# Refining a minibinder against tRNA pseudouridine synthase B

The target is tRNA pseudouridine synthase B from the Bacteroidota/Chlorobiota group, an enzyme that converts uridine in tRNA to pseudouridine. The site combines loops bearing hydrophobic and acidic residues with a neighbouring helix.

Target sequence, possibly a single domain: MLRDLPVVKGKISDEDLKRGAFILIDKPLGWTSFDVVSRIRSVLRKRFDRKNIKVGHGGTLDPLATGLLIVAVGPATKKLASIQADDKEYEGIIRLGAVTPSYDLETEPQDFKPVDHLTEEAIRQAMQSMEGEQEQLPPVYSAVRKGGERLYEKARRGEEVKEIKARKIRVFKFEPLRIHPPELEFKAHVSKGTYIRTLAHDLGQKLGCGAYLASLRRTRSGDFHIGDAQSMDEWFQQNS

Starting minibinder, 76 residues: DSDFKFPPDFEDLPEDARRAMRAFFRRFRRTGDPAYAEQLLRFFERQIDIYRGDPHLHRLFRKYLRYFKREIRRNQ

Folding the sequences together gives this model.
Amino acid sequence: MLRDLPVVKGKISDEDLKRGAFILIDKPLGWTSFDVVSRIRSVLRKRFDRKNIKVGHGGTLDPLATGLLIVAVGPATKKLASIQADDKEYEGIIRLGAVTPSYDLETEPQDFKPVDHLTEEAIRQAMQSMEGEQEQLPPVYSAVRKGGERLYEKARRGEEVKEIKARKIRVFKFEPLRIHPPELEFKAHVSKGTYIRTLAHDLGQKLGCGAYLASLRRTRSGDFHIGDAQSMDEWFQQNS
Amino acid sequence: DSDFKFPPDFEDLPEDARRAMRAFFRRFRRTGDPAYAEQLLRFFERQIDIYRGDPHLHRLFRKYLRYFKREIRRNQ
Repeated sequence: MLRDLPVVKGKISDEDLKRGAFILIDKPLGWTSFDVVSRIRSVLRKRFDRKNIKVGHGGTLDPLATGLLIVAVGPATKKLASIQADDKEYEGIIRLGAVTPSYDLETEPQDFKPVDHLTEEAIRQAMQSMEGEQEQLPPVYSAVRKGGERLYEKARRGEEVKEIKARKIRVFKFEPLRIHPPELEFKAHVSKGTYIRTLAHDLGQKLGCGAYLASLRRTRSGDFHIGDAQSMDEWFQQNS
Repeated sequence: DSDFKFPPDFEDLPEDARRAMRAFFRRFRRTGDPAYAEQLLRFFERQIDIYRGDPHLHRLFRKYLRYFKREIRRNQ
């Protein structure tokens, strides 16, 4: 169910700023979520000659991810906490037969293994076995620092990291869209706080070949859908 | 490759910016594909614009833009 405030596609009006509105952006690859918010805020402040226009987002997308970013303007920013708590849907590519320390392409692939023996049935069964409730440890590179040191650095030295806490998550759906090893296109429907990078890594461990997340796209957050989003270029052209 | 080290003040940059910088630069180094260099340079131009109001980050992003331009030329 959508929030009470409108989703505005196209040019933002003065009335939209007064009542509050949502803007759905298809975040491009290489932009941070803050880049999107900052650019929208700057454009609106300049266009309306106002320094006090509030703009925020409803859940971070990594720089290497694309897809649905929910942006709130004005009074709509008060709804962002509840939007951040919504379940999410993703699509992407898992690369089988190698691992990375970050579980994605922030770091380089290593420990290459053959994947020609993997059957479609084995891949589908492994993915299905990961549905349901589970606990995840944060990816090493995204973990909270302890004593001014990244958790990855401790793991590399073999030190025990006792303060990493598993988080309860739920995987409602984790299934292939196309199986063409070493590439596995997938979709996932997950609870808030789920690390898709960790799902990719864990799948590779279950299959015995290793894996990492090669691409990620958010297609849904709660009642908000990527089909109602617009590109940054389209938004900018309509609002600057 | 694992031997490449960013200068110490790299850790002062926002986390998501560091992730993008590492990803695009390492991909450029490994593949030689100029598209990754282009994405990295465009990324820096955005950060410099966005952080004009933060003198510390603005200077750091400008510093790293010059640094990566030299690294990109060296690898060509």

The binder's second helix lies along the target loops around Pro63 and Glu106, while its third meets the target helix carrying Asp35. All structures and binding changes described here are computational predictions, not experimental observations.

Each candidate mutates the current lead, the best binder so far, and is compared with it.

## Arginine in place of Gln47

Predicted affinity falls sharply with this mutation. In the binder's third helix, Gln47 hydrogen-bonds to target Asp35. Arginine could in principle pair with that acid, but its longer side chain may fit poorly. The candidate has no reliable bound model in which to check.

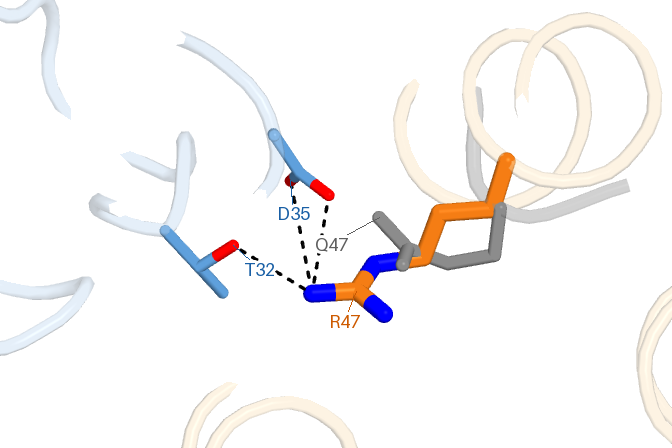
Arginine in place of Gln47 near target Thr32 and Asp35, with the old side chain gray, the new one orange and target residues blue. Dashes in these pictures mark polar contacts in a single prediction; the text counts only contacts that most of the models share.

## Histidine in place of Arg19 and Gln47, asparagine in place of Arg26

This candidate scores far below the current lead and cannot be placed confidently on the target. Binder Arg19 normally forms salt bridges with target Asp62, Asp104 and Glu106, which a shorter, mostly neutral histidine is unlikely to maintain. The other mutations endanger hydrogen bonds to target Asp35 and the Glu106 backbone, so the blame may be shared.

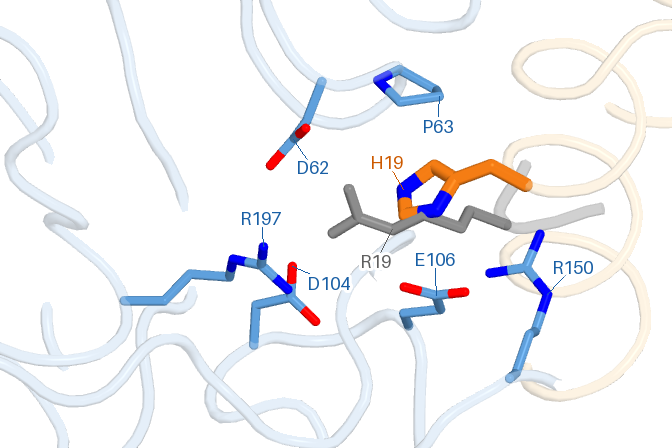
Histidine in place of Arg19, near target Asp62, Asp104 and Glu106.

## Tyrosine in place of Phe43

Computed binding goes down steeply. Binder Phe43, in the third helix, only grazes target Gly30, Thr32 and Asp35. An added hydroxyl may be hard to accommodate, but the new pose is uncertain and such light contacts do not explain the loss.

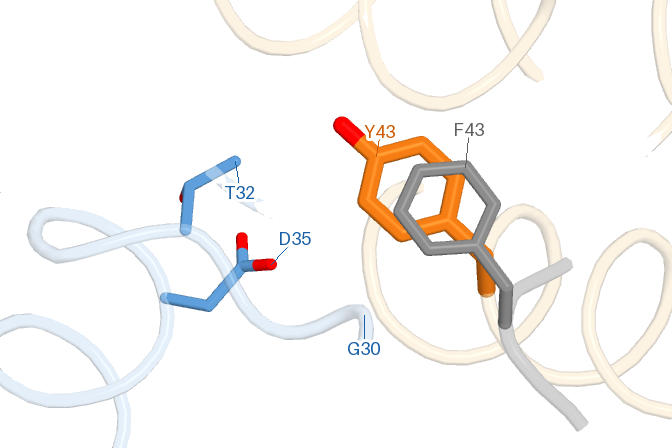
Tyrosine in place of Phe43, near target Gly30, Thr32 and Asp35.

## Alanine in place of Arg19, tryptophan in place of Ala23, tyrosine in place of Asp49

This combination is expected to reduce affinity greatly. It removes the charges that pair binder Arg19 with the acidic loops and binder Asp49 with target Arg39, while adding bulk beside target Leu64. No dependable pose emerges, and the tryptophan's own effect is unknown.

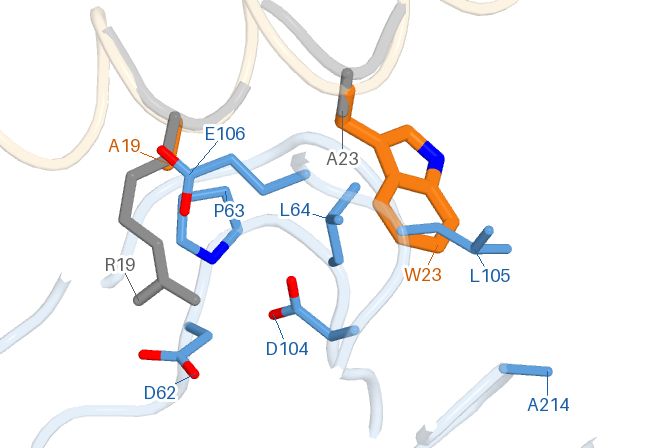
Alanine in place of Arg19 and tryptophan in place of Ala23, overlaid on the current lead's pose near target Asp62 and Leu64.

## Tyrosine in place of Arg30 and Ile50

Predicted affinity is much lower, and the binding arrangement is unresolved. In the current lead, Arg30 forms a salt bridge with target Glu108, and Ile50 rests against target Phe34, Asp35 and Ser38. Tyrosine lacks the charge for the first role and may be too large for the second.

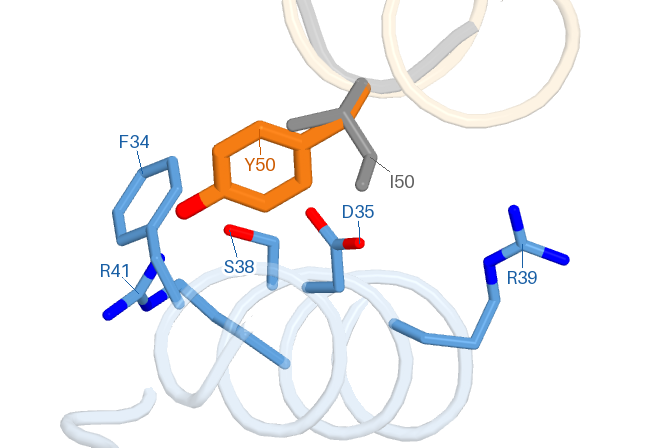
Tyrosine in place of Ile50, overlaid on the current lead's pose near target Phe34, Asp35 and Ser38.

## Glutamine in place of Arg27, isoleucine in place of Arg42

Computed binding is essentially unchanged, so the current lead stays. Binder Arg27 lies against target Leu105, which glutamine only brushes, and neither residue at binder position 42 makes a lasting contact. Elsewhere, binder Arg46 gains packing with target Asp35 while binder Phe24 loses it with target Leu64, perhaps an even trade.

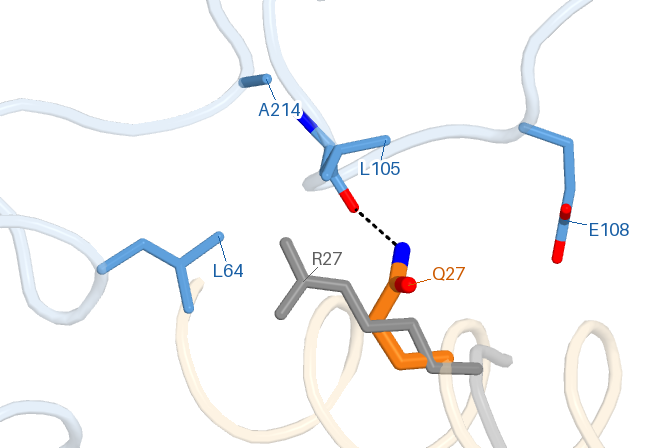
Glutamine in place of Arg27, near target Leu64 and Leu105.

## Asparagine in place of Arg19, tyrosine in place of Phe43

The pair scores far below the current lead, with no trustworthy pose. Neutral asparagine cannot reproduce the salt bridges of binder Arg19. However, the tyrosine is already very costly alone, so this candidate says little about asparagine.

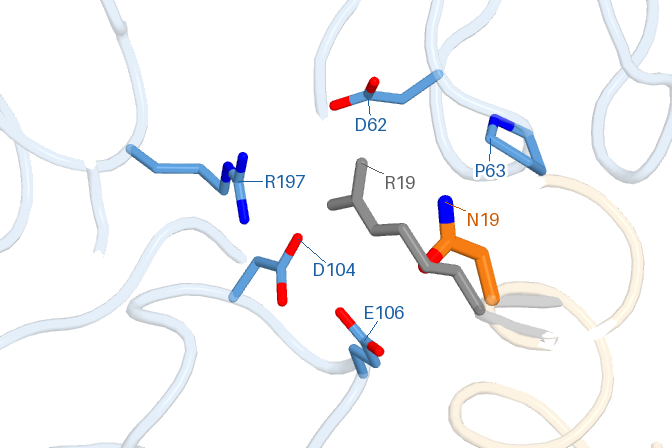
Asparagine in place of Arg19, overlaid on the current lead's pose near target Asp62, Asp104 and Glu106.

## Glutamate in place of Asp16

Predicted affinity falls a long way. Binder Asp16, in the second helix, sits against target Thr32 and Pro63, close to the like charge of target Asp62. An extra methylene might crowd this spot or worsen the repulsion, though the modelled placement is too uncertain to tell.

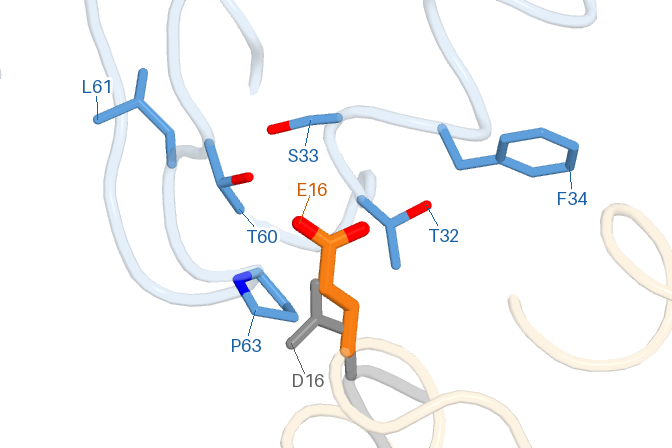
Glutamate in place of Asp16, near target Thr32 and Pro63.

## Glutamate in place of Arg19, valine in place of Arg22

Computed binding goes down heavily, leaving no convincing pose. Both binder arginines form salt bridges with target Glu106. Valine removes one positive charge and glutamate reverses the other, probably turning attraction to the acidic loops into repulsion.

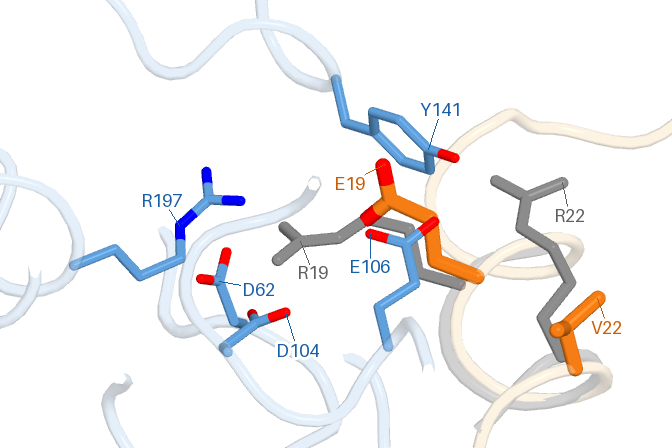
Glutamate in place of Arg19 and valine in place of Arg22, overlaid on the current lead's pose near target Asp62, Glu106 and Tyr141.

## Aspartate in place of Arg19 and Phe24, arginine in place of Ala23

Predicted affinity is far lower, and the complex cannot be modelled reliably. Binder Ala23 and Phe24 both lean on target Leu64, a hydrophobic surface likely to suit charged replacements poorly. Aspartate at binder position 19 would also face the target's acids.

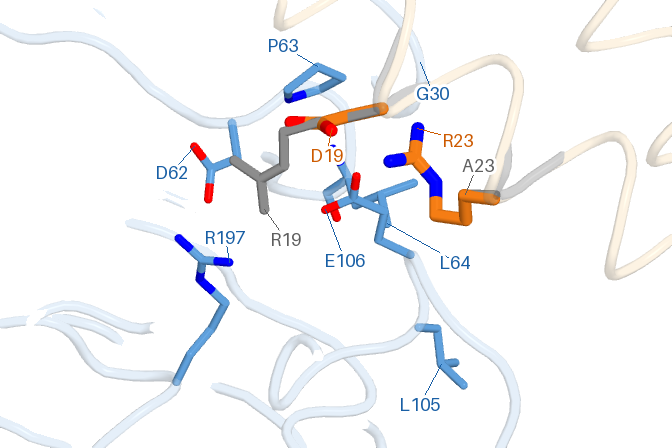
Aspartate in place of Arg19 and arginine in place of Ala23, overlaid on the current lead's pose near target Asp62, Leu64 and Glu106.

## Methionine in place of Asp1, phenylalanine in place of Ala23, glutamine in place of Arg27

Predicted affinity rises sharply, and this candidate becomes the current lead. Where binder Ala23 reaches only target Leu64, phenylalanine spans target Leu29, Leu64 and Leu105. Binder Met1 brushes target Glu108, where aspartate had no stable contact, and binder Gln27 only skims target Leu105.

Binder Arg46 gains packing against target Asp35, while binder Phe24 loses target Leu64 and binder Arg30 loses its salt bridge. Burying an aromatic ring among leucines plausibly explains the gain, although no candidate isolates that mutation.

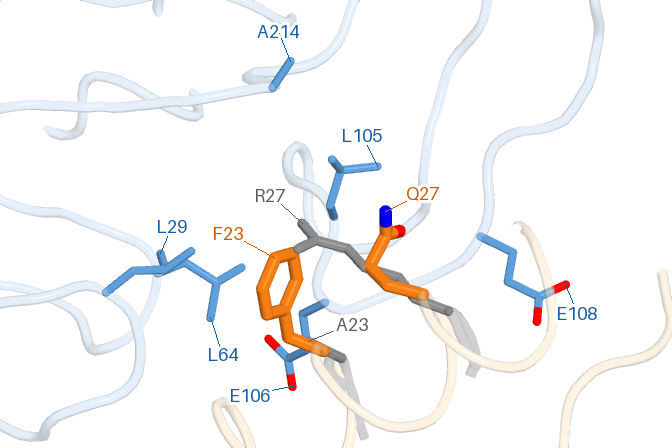
Phenylalanine in place of Ala23 and glutamine in place of Arg27, near target Leu29, Leu64 and Leu105.

## Tyrosine in place of Arg19, tryptophan in place of Gln39

This candidate scores below the current lead. The tyrosine lies against target Asp62, Pro63, Leu64 and Glu106 and hydrogen-bonds to target Asp104, but arginine's salt bridges are gone. Binder position 39 trades a faint touch on target Leu29 for packing against target Gly30, and binder Phe23 also loses that leucine. The new contacts apparently do not repay these losses.

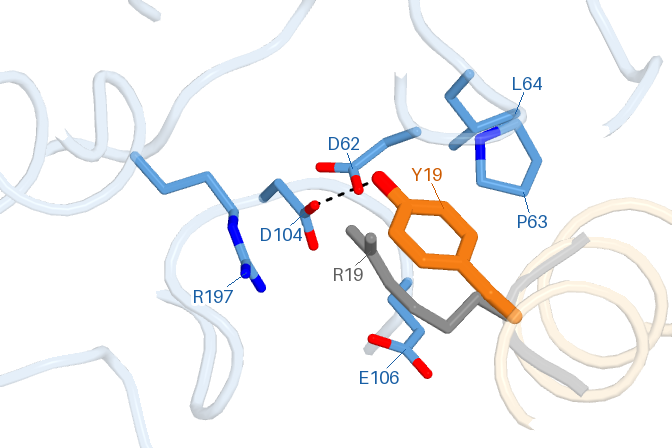
Tyrosine in place of Arg19, near target Asp62, Pro63 and Asp104.

## Phenylalanine in place of Arg26

Computed binding goes up, and the mutation is carried forward. In the current lead's second helix, Arg26 hydrogen-bonds to the backbone of target Glu106 and rests against target Glu108. Phenylalanine keeps only the latter contact. A rigid ring may cover that glutamate's carbon chain more favorably, but the contacts alone do not explain the gain.

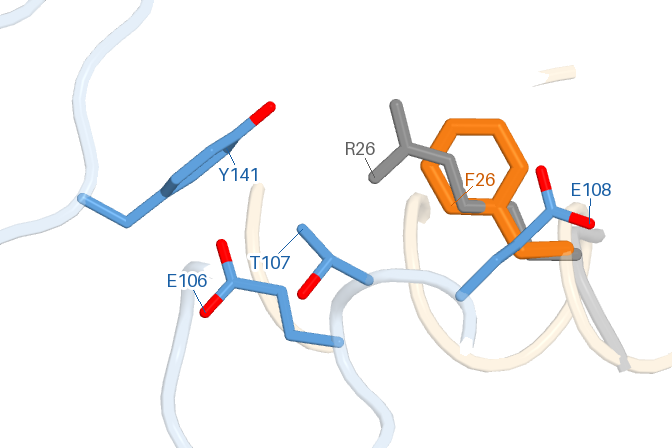
Phenylalanine in place of Arg26, near target Glu106 and Glu108.

## Glutamate in place of Asp16, arginine in place of Gln47, tyrosine in place of Leu57

Together these mutations are expected to reduce affinity greatly. Binder Glu16 keeps aspartate's contacts, and position 57, in the fourth helix, has no steady contact before or after. Binder Arg47 turns a hydrogen bond with target Asp35 into a salt bridge, but binder Arg46 loses its own bridge and packing there, suggesting competition.

A bridge gained between binder Asp49 and target Arg39 evidently does not compensate. The first two mutations are each very costly alone in the starting design.

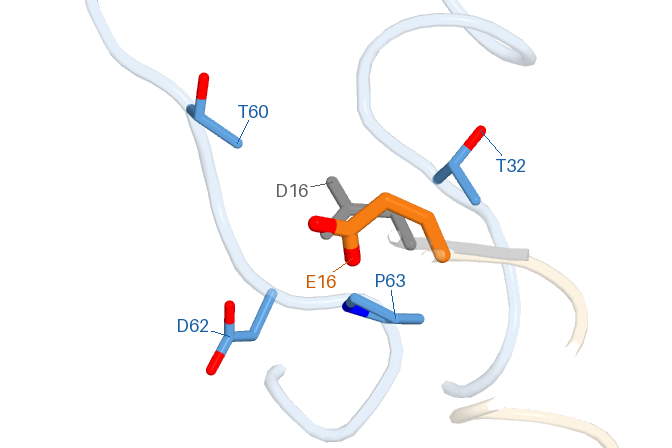
Glutamate in place of Asp16, near target Thr32, Asp62 and Pro63.

## Leucine in place of Ala20, isoleucine in place of Arg42

Predicted affinity is higher, and both mutations are kept. Binder Ala20 contacts only target Pro63, whereas leucine also reaches target Gly30 and Trp31. Binder Arg19 shifts its packing from target Asp62 to Pro63, and binder Asp49 gains a salt bridge with target Arg39. Binder position 42 still makes no lasting contact, so leucine's fuller fit is the likelier cause, though it is not tested alone.

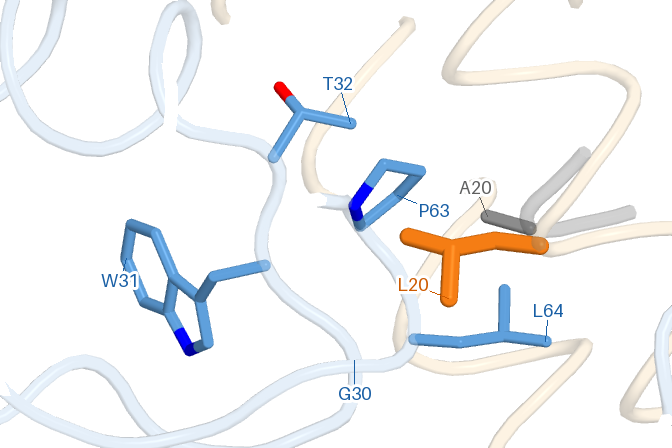
Leucine in place of Ala20, near target Gly30, Trp31 and Pro63.

## The final design

The last candidate ranks best overall and scores far above the start. It carries Met1, Leu20, Phe23, Phe26, Gln27 and Ile42.

Final sequence: MSDFKFPPDFEDLPEDARRLMRFFFFQFRRTGDPAYAEQLLIFFERQIDIYRGDPHLHRLFRKYLRYFKREIRRNQ

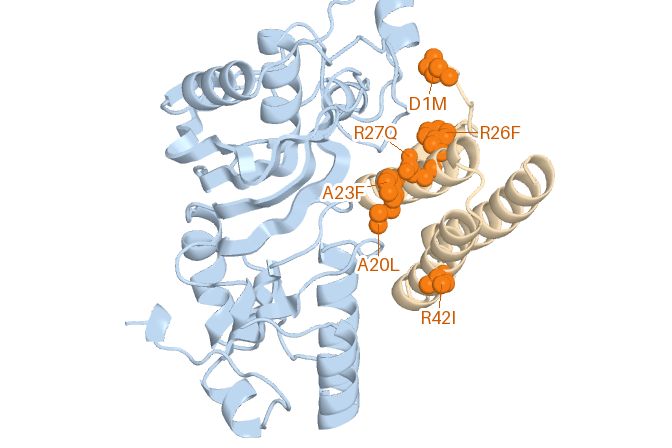
The final complex, with the target pale blue, the binder pale orange and side chains that differ from the start as orange spheres.

## What this target wants from a binder

The predictions favor a second helix that combines hydrophobic bulk with well-placed positive charge. Binder Leu20 covers target Trp31 and Pro63, binder Phe23 meets the target's leucine cluster, and binder Phe26 lies against target Glu108. Binder Arg19 and Arg22 pair with the acidic loops. Every candidate replacing Arg19 scores lower, although each also carries other mutations.

On the third helix, the predictions favor keeping the starting contacts: binder Arg46 and Gln47 at target Asp35, binder Asp49 at target Arg39, and binder Ile50 and Tyr51 against the same target helix. They argue against lengthening binder Asp16 to glutamate, adding a hydroxyl to binder Phe43, putting arginine in place of binder Gln47 and, less certainly, setting charges against the leucine cluster.